Editing a nanobody against ribosome-binding factor A

The target is ribosome-binding factor A, a bacterial protein that helps the small ribosomal subunit mature, here from the Terrabacteria group. All structures and binding effects described below are computed, and none has been measured.

Target sequence, possibly a single domain: MAKVRVGRVGEQIKKELSQILQAELKDPRVGFITVTGVDVTNDLSQAKVFLSVLGTEQQKEESLKAIAKATGFIRSELGKRIRLRITPELQFQIDSSIEYGSRIDQLLHKIQEDGNPNV

Starting nanobody: QVQLQESGGGLVQAGGSLRLSCAASGSIRSIGRMGWYRQAPGKEREFVATIRSNGVTNYADSVKGRFTISRDNAKNTVYLQMNSLKPEDTAVYYCAVMAELVDSGGVYDLYWGQGTQVTVSS

Predicted structure:
């Protein structure tokens, strides 16, 4: 049996969830969602999934509700793609720090566009 | 990294039309959703339209029937045709692109353009 490291499992889950959310989740109310991180428990039974979600606070809540309702589907798709004995339970939450940073950075880059454009 | 080049903004009279373009370049393996957001002074950035790689679109209620989003997957370019423009459409319009870079290990990330100003005068 190959050794499974928690960090490697977390990175694989992040990859697969990124693709599942982008390609397989069909609800048109779910817009731009980025998987920013995955923390997996040492026994690999649970995974906390951090998301960056575009929108107002209400739109973020609606996107999270749609994802929460689709958790069983998402976990099933994950299980098809990863090779673990048990697919971790998934808990989704917003990583709000990235969303605020991106908005502020874009405003600052625009003001400074003549001097030194970034991103 | 991904560079997004927006164009097509400007000043137009109410009732007029503009066509925005946004071309994505860089070490891109795949592009997923593309879209447009806009931000008027003192307001939060708001959703305008999205288009998936298979062509499925979604629009904000405020622009339905007036704006059309399209994409050219061979050019990694998204377009926004804006007709029947109103003064309340005045904003900076931002391109948003979900992209998987060649070296990202399969992860899609969100990239933003620098924005293009659209001003609709009465």
């Amino acid at each position: 049996m190959a050794k499974v490291r928690v960090g490697r499992v977390g990175e694989q889950i992040k990859k697969e969830l990124s693709q599942i959310l982008q390609a397989e989740l069909k609800d048109p109310r779910v817009g731009f969602i980025t998987v920013t991180g995955v923390d997996v428990t040492n026994d690999l039974s649970q995974a906390k999934v951090f998301l960056s979600v575009l929108g107002t606070e209400q739109q973020k809540e609606e996107s999270l509700k749609a994802i929460a309702k689709a958790t069983g589907f998402i976990r099933s798709e994950l299980g098809k793609r990863i090779r673990l004995r048990i697919t971790p339970e998934l808990q989704f939450q917003i990583d709000s720090s990235i969303e605020y940073g991106s908005r502020i950075d874009q405003l600052l880059h625009k003001i400074q566009e003549d001097g030194n454009p970034n991103v | 990294q991904v560079q997004l080049q927006e164009s097509g903004g400007g000043l137009v009279q109410a009732g007029g039309s503009l066509r925005l373009s946004c071309a994505a370049s860089g070490s891109i393996r795949s592009i997923g959703r593309m879209g447009w957001y806009r931000q008027a002074p003192g307001k939060e950035r708001e959703f305008v339209a999205t288009i998936r790689s298979n062509g499925v679109t979604n629009y904000a209620d405020s622009v339905k029937g007036r704006f059309t989003i399209s994409r050219d997957n061979a050019k990694n370019t998204v377009y926004l045709q804006m007709n029947s423009l109103k003064p309340e459409d005045t904003a900076v319009y931002y391109c948003a692109v979900m992209a998987e870079l060649v070296d990202s290990g399969g992860v899609y990330d969100l990239y933003w353009g620098q924005g293009t100003q659209v001003t609709v005068s009465s």

The site on the target includes a helical stretch from Lys14 to Gln22, a loop from Leu25 to Phe32, the strand that follows it, and Leu54 in another loop. Numbering runs sequentially along each chain, without an antibody scheme. At the start, the binder's CDR3 lies against the helix, its CDR2 hydrogen-bonds to the loop backbone, and side chains from CDR1, CDR3 and the framework gather around the target's Phe32.

The first candidate has asparagine in place of Gly106 in the binder's CDR3, and it comes out far behind the start in the prediction. The glycine only grazes the target's Lys15, Ser18 and Gln19, yet with asparagine no reliable complex is found. There may be no room for a side chain so near the helix, or the loop may need a backbone shape that glycine permits. The starting design stays.

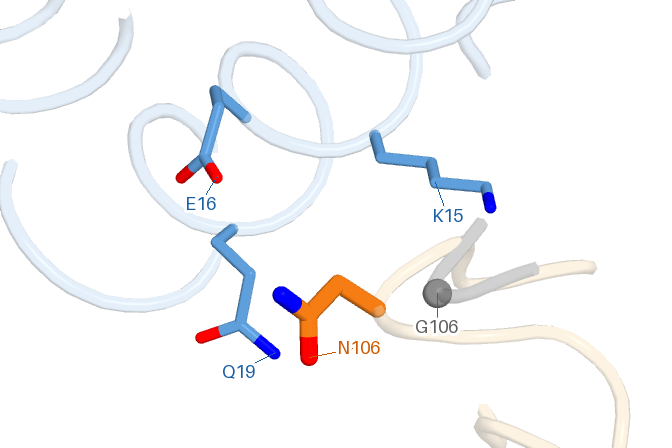
Asparagine in place of binder Gly106 near target Lys15, Glu16 and Gln19, with the old residue gray, the new one orange and the target blue. Dashes in these pictures mark polar contacts in a single prediction; the text follows the consensus of the predictions, so the two can differ.

With threonine in place of Leu101, also in CDR3, predicted binding is improved. Neither residue makes lasting contact with the target, so the contacts do not explain the gain. This becomes the best design so far, and Thr101 is carried forward.

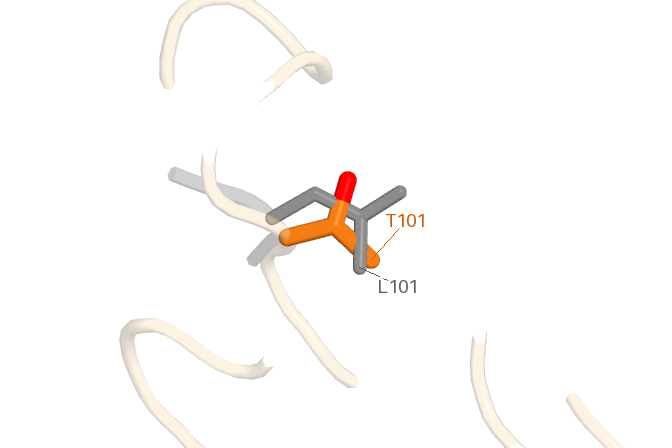
Threonine in place of binder Leu101, with no target residue near enough to be drawn.

Leucine in place of Val107 in CDR3 is expected to reduce affinity. Both side chains rest against the target's Lys14, but the binder's Leu110 loses its contact with target Leu54. The longer side chain may nudge the rest of CDR3 out of position. Valine stays.

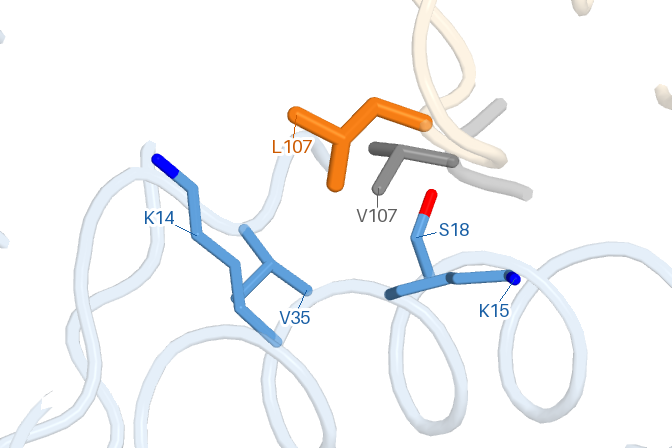
Leucine in place of binder Val107, beside target Lys14, Lys15, Ser18 and Val35.

Proline in place of the neighboring Tyr108 leaves the candidate far behind in the prediction. The tyrosine hydrogen-bonds through its backbone to the target's Ser18 and lies against Gln19 and Gln22, whereas the proline variant has no dependable placement. Proline lacks both a backbone NH and an aromatic face, and it constrains the loop, so several causes are possible. The edit is dropped.

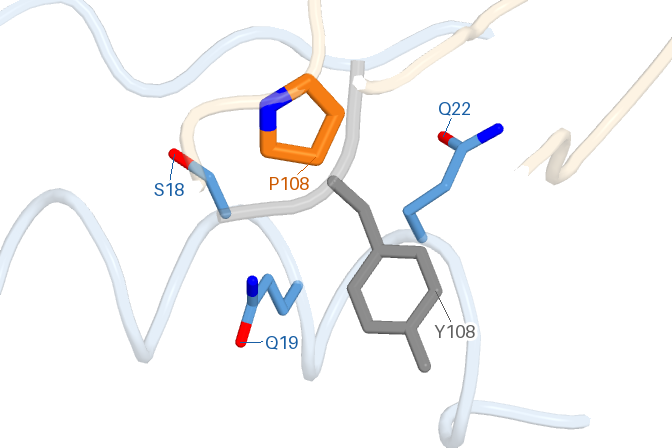
Proline in place of binder Tyr108, with target Ser18, Gln19 and Gln22.

For aspartate in place of Gly105 in CDR3, predicted binding is sharply reduced. The glycine just brushes the target's Lys15, and the variant cannot be docked with confidence. Nearby lysines might seem to invite an acid, but space or backbone freedom probably matters more here. Glycine is retained.

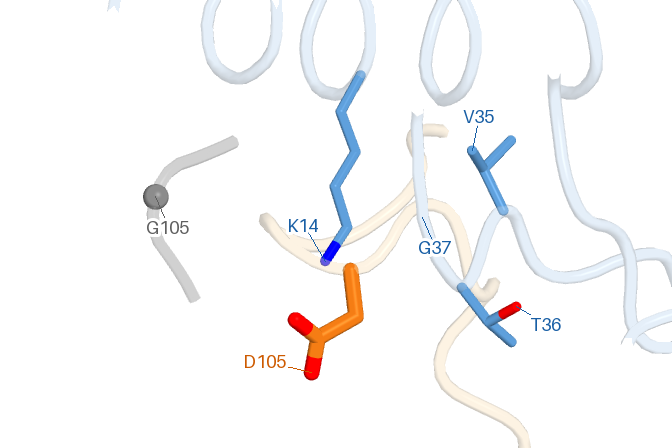
Aspartate in place of binder Gly105, laid onto the earlier design's pose near target Lys14, Val35, Thr36 and Gly37.

Tryptophan in place of Gly106 is expected to reduce affinity greatly. In the best design so far, this glycine makes a backbone hydrogen bond to the target's Gln19. With tryptophan, no convincing complex forms, and the edit is discarded. A modest polar side chain and a large aromatic one have the same effect, which suggests that the position needs glycine itself.

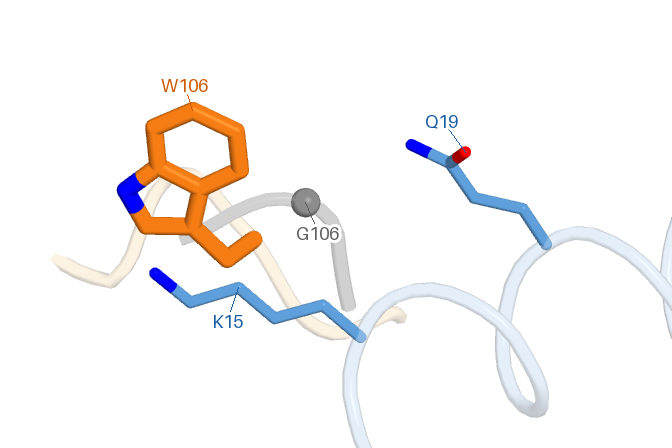
Tryptophan in place of binder Gly106, next to target Lys15 and Gln19.

A candidate with aspartate in place of Tyr108 comes out far behind in the prediction. Aspartate could in principle keep the backbone bond to the target's Ser18, yet its binding mode is unresolved. Like proline, it removes the ring that covers target Gln19 and Gln22, so that packing is probably important. Tyrosine stays.

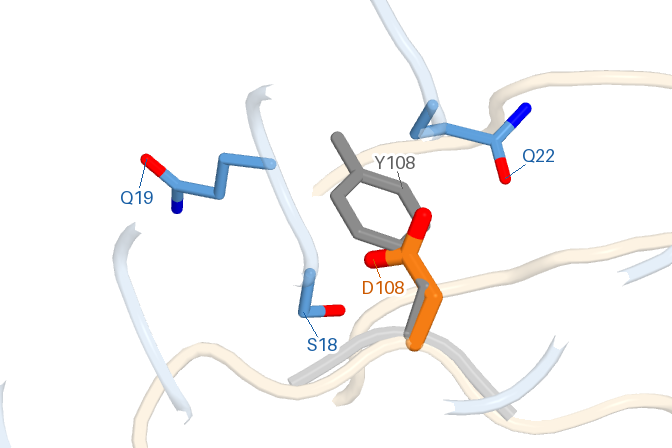
Aspartate in place of binder Tyr108, overlaid on the earlier design's pose with target Ser18, Gln19 and Gln22.

With tyrosine in place of Gly35, by CDR1, predicted binding is reduced. The glycine hardly reaches the target's Phe32; the tyrosine packs against it, and the binder shifts. Binder Tyr37 gains hydrogen bonds to the backbone of target Phe32 and Leu54, and binder Phe47 meets target Gly31. However, the binder's Arg33 and Ala96 lose Phe32, and its Arg52 loses a bond to the backbone of target Lys26. The new ring seems to fill space that Phe32 needs, and it is not kept.

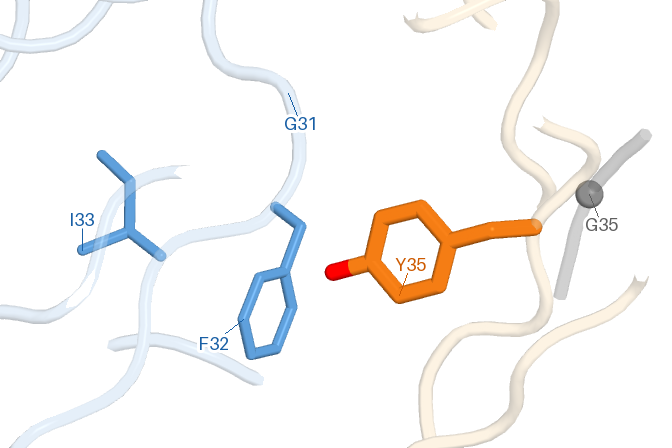
Tyrosine in place of binder Gly35, beside target Gly31, Phe32 and Ile33.

Phenylalanine in place of Met98 in CDR3 is expected to reduce affinity severely. Methionine touches both Gln22 and Phe32 of the target, linking helix and loop, while the variant finds no trustworthy orientation. A flexible chain can probably fit this gap where a rigid ring cannot. Methionine remains.

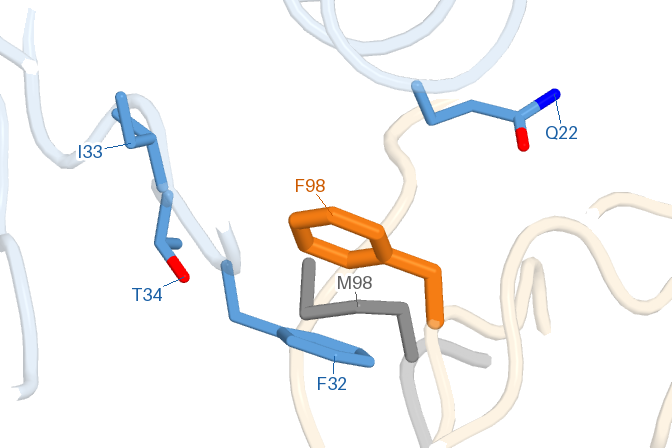
Phenylalanine in place of binder Met98, among target Gln22, Phe32, Ile33 and Thr34.

Tyrosine in place of Asp109 in CDR3 comes out ahead in the prediction. The aspartate has only a glancing contact with Thr34 on the target's strand, and the tyrosine settles against it. The binder also gains a backbone hydrogen bond from Arg33 to target Gln22, and contact between Val107 and target Ser18. A broad, uncharged ring plausibly covers the strand better than a short acid. The best design so far now carries Thr101 and Tyr109.

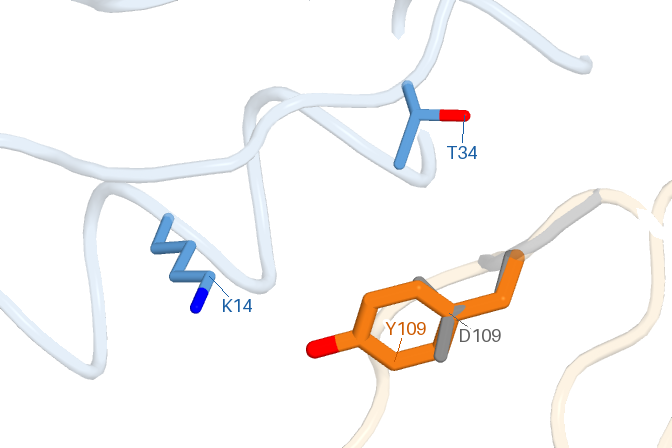
Tyrosine in place of binder Asp109 near target Lys14 and Thr34, with the old binder laid onto the new pose.

When methionine is put in place of Tyr109, predicted binding is reduced. It still contacts the target's Thr34, and binder Glu100 gains a hydrogen bond to target Gln19. Merely reaching Thr34 appears insufficient, and the ring's flat shape may be what helps. Tyrosine is kept.

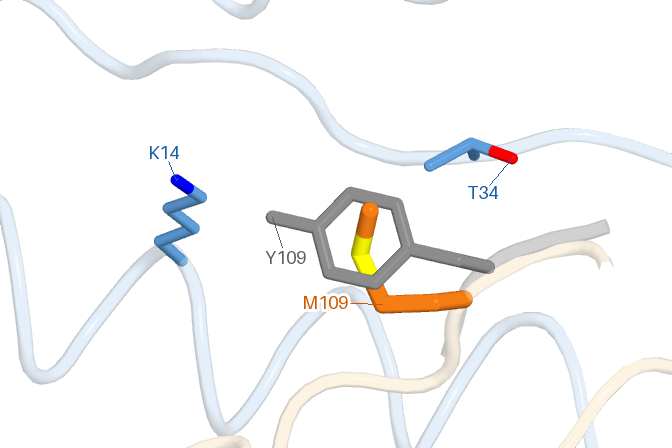
Methionine in place of binder Tyr109, with target Lys14 and Thr34.

Arginine in place of Asn58 in CDR2 leaves predicted binding essentially unchanged. Asparagine touches the target's Pro28 and hydrogen-bonds to its backbone. Arginine makes equivalent contacts with target Arg29 instead and adds a salt bridge to target Glu62, as the binder shifts. The new interactions seem only to replace the old, and asparagine stays.

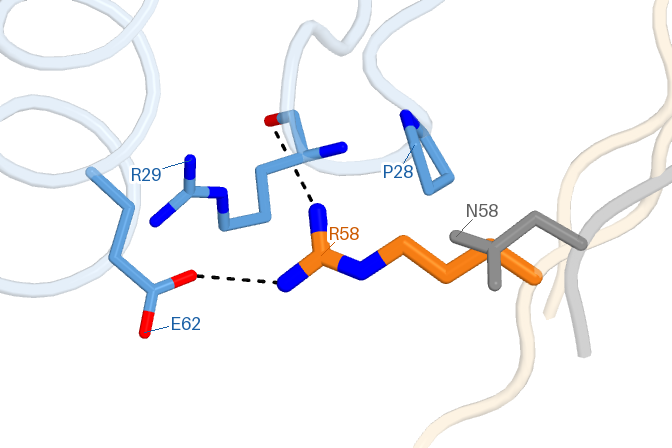
Arginine in place of binder Asn58, with target Pro28, Arg29 and Glu62.

Phenylalanine in place of Val107 falls far behind in the prediction and is set aside. Valine now sits against the target's Lys14 and Ser18, while the variant yields no reliable complex. Together with the milder loss for leucine, this suggests a tight space on the helix that copes worse as the side chain grows.

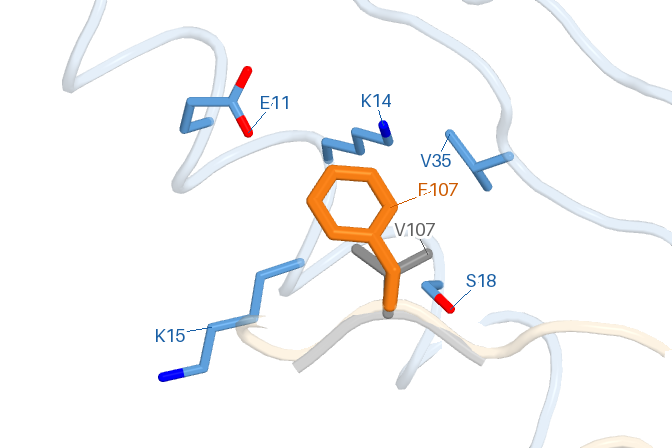
Phenylalanine in place of binder Val107, laid onto the earlier design's pose near target Glu11, Lys14, Lys15, Ser18 and Val35.

Leucine in place of Arg33 in CDR1 is expected to enhance affinity. The arginine hydrogen-bonds to the backbone of target Leu21, Leu25 and Gly31. Leucine gives these bonds up, keeps the backbone bond to Gln22 and the contact with Phe32, and packs against Gly31. Meanwhile, binder Arg52 gains bonds to the backbone of target Leu21 and Val30. Leucine may supply nonpolar packing while freeing Arg52 to take over the polar role. Leu33 joins the best design so far.

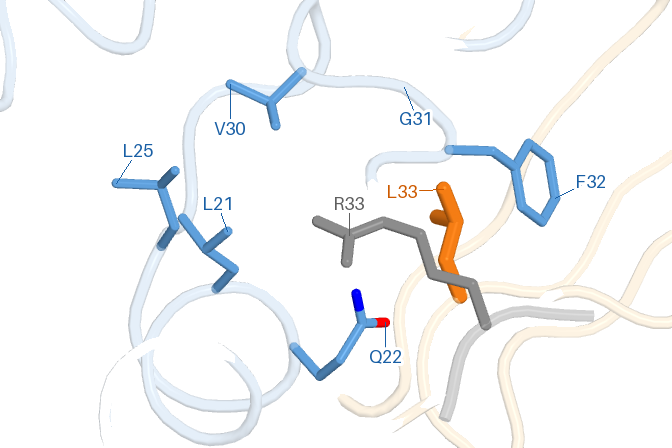
Leucine in place of binder Arg33, among target Leu21, Gln22, Leu25, Val30, Gly31 and Phe32.

With phenylalanine in place of Tyr108, predicted binding is about the same. The backbone bond to target Ser18 and the packing on Gln19 and Gln22 persist, and binder Glu100 gains a hydrogen bond to target Gln19. Given the proline and aspartate results, the ring appears to matter and its hydroxyl to be dispensable. Tyrosine is retained.

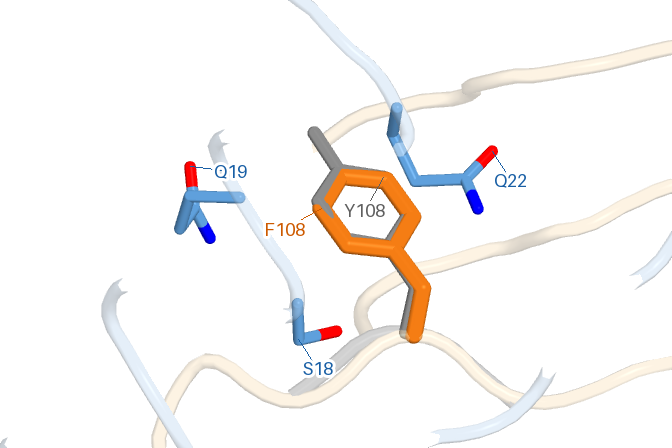
Phenylalanine in place of binder Tyr108, against target Ser18, Gln19 and Gln22.

The best design overall carries Leu33, Thr101 and Tyr109. It comes out far ahead of the start in the prediction, with a confidently modelled interface.

Final sequence: QVQLQESGGGLVQAGGSLRLSCAASGSIRSIGLMGWYRQAPGKEREFVATIRSNGVTNYADSVKGRFTISRDNAKNTVYLQMNSLKPEDTAVYYCAVMAETVDSGGVYYLYWGQGTQVTVSS

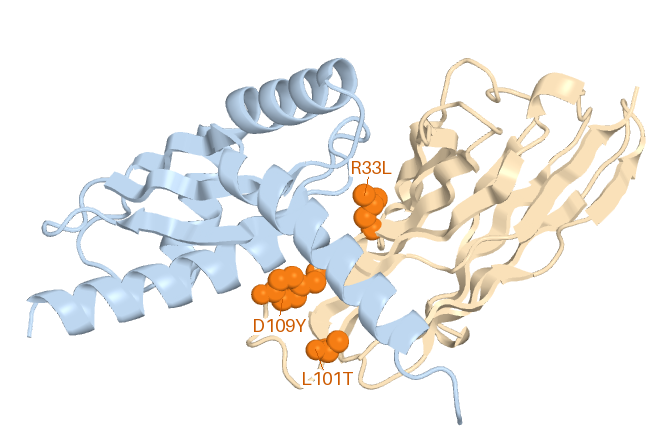
The whole final complex, with the target pale blue, the binder pale orange and the side chains that differ from the start as orange spheres.

The predictions favor a binder that surrounds the target's Phe32 with largely nonpolar groups, here Leu33, Tyr37, Thr50, Ala96, Met98 and Leu110, while Tyr37 and Trp112 cover target Leu54. Along the target's helix, they favor glycine at binder positions 105 and 106, a compact valine at 107 and an aromatic ring at 108. Tyrosine at 109 suits target Thr34, and threonine is preferred to leucine at 101 for reasons that remain unclear. The target's backbone from Leu21 through the loop takes hydrogen bonds from binder Arg52 and from position 58, where asparagine and arginine do about equally well. The edits to avoid are side chains at 105 or 106, extra bulk at 107, loss of the ring at 108 or 109, and rings at 35 or 98 that may crowd the target's Phe32.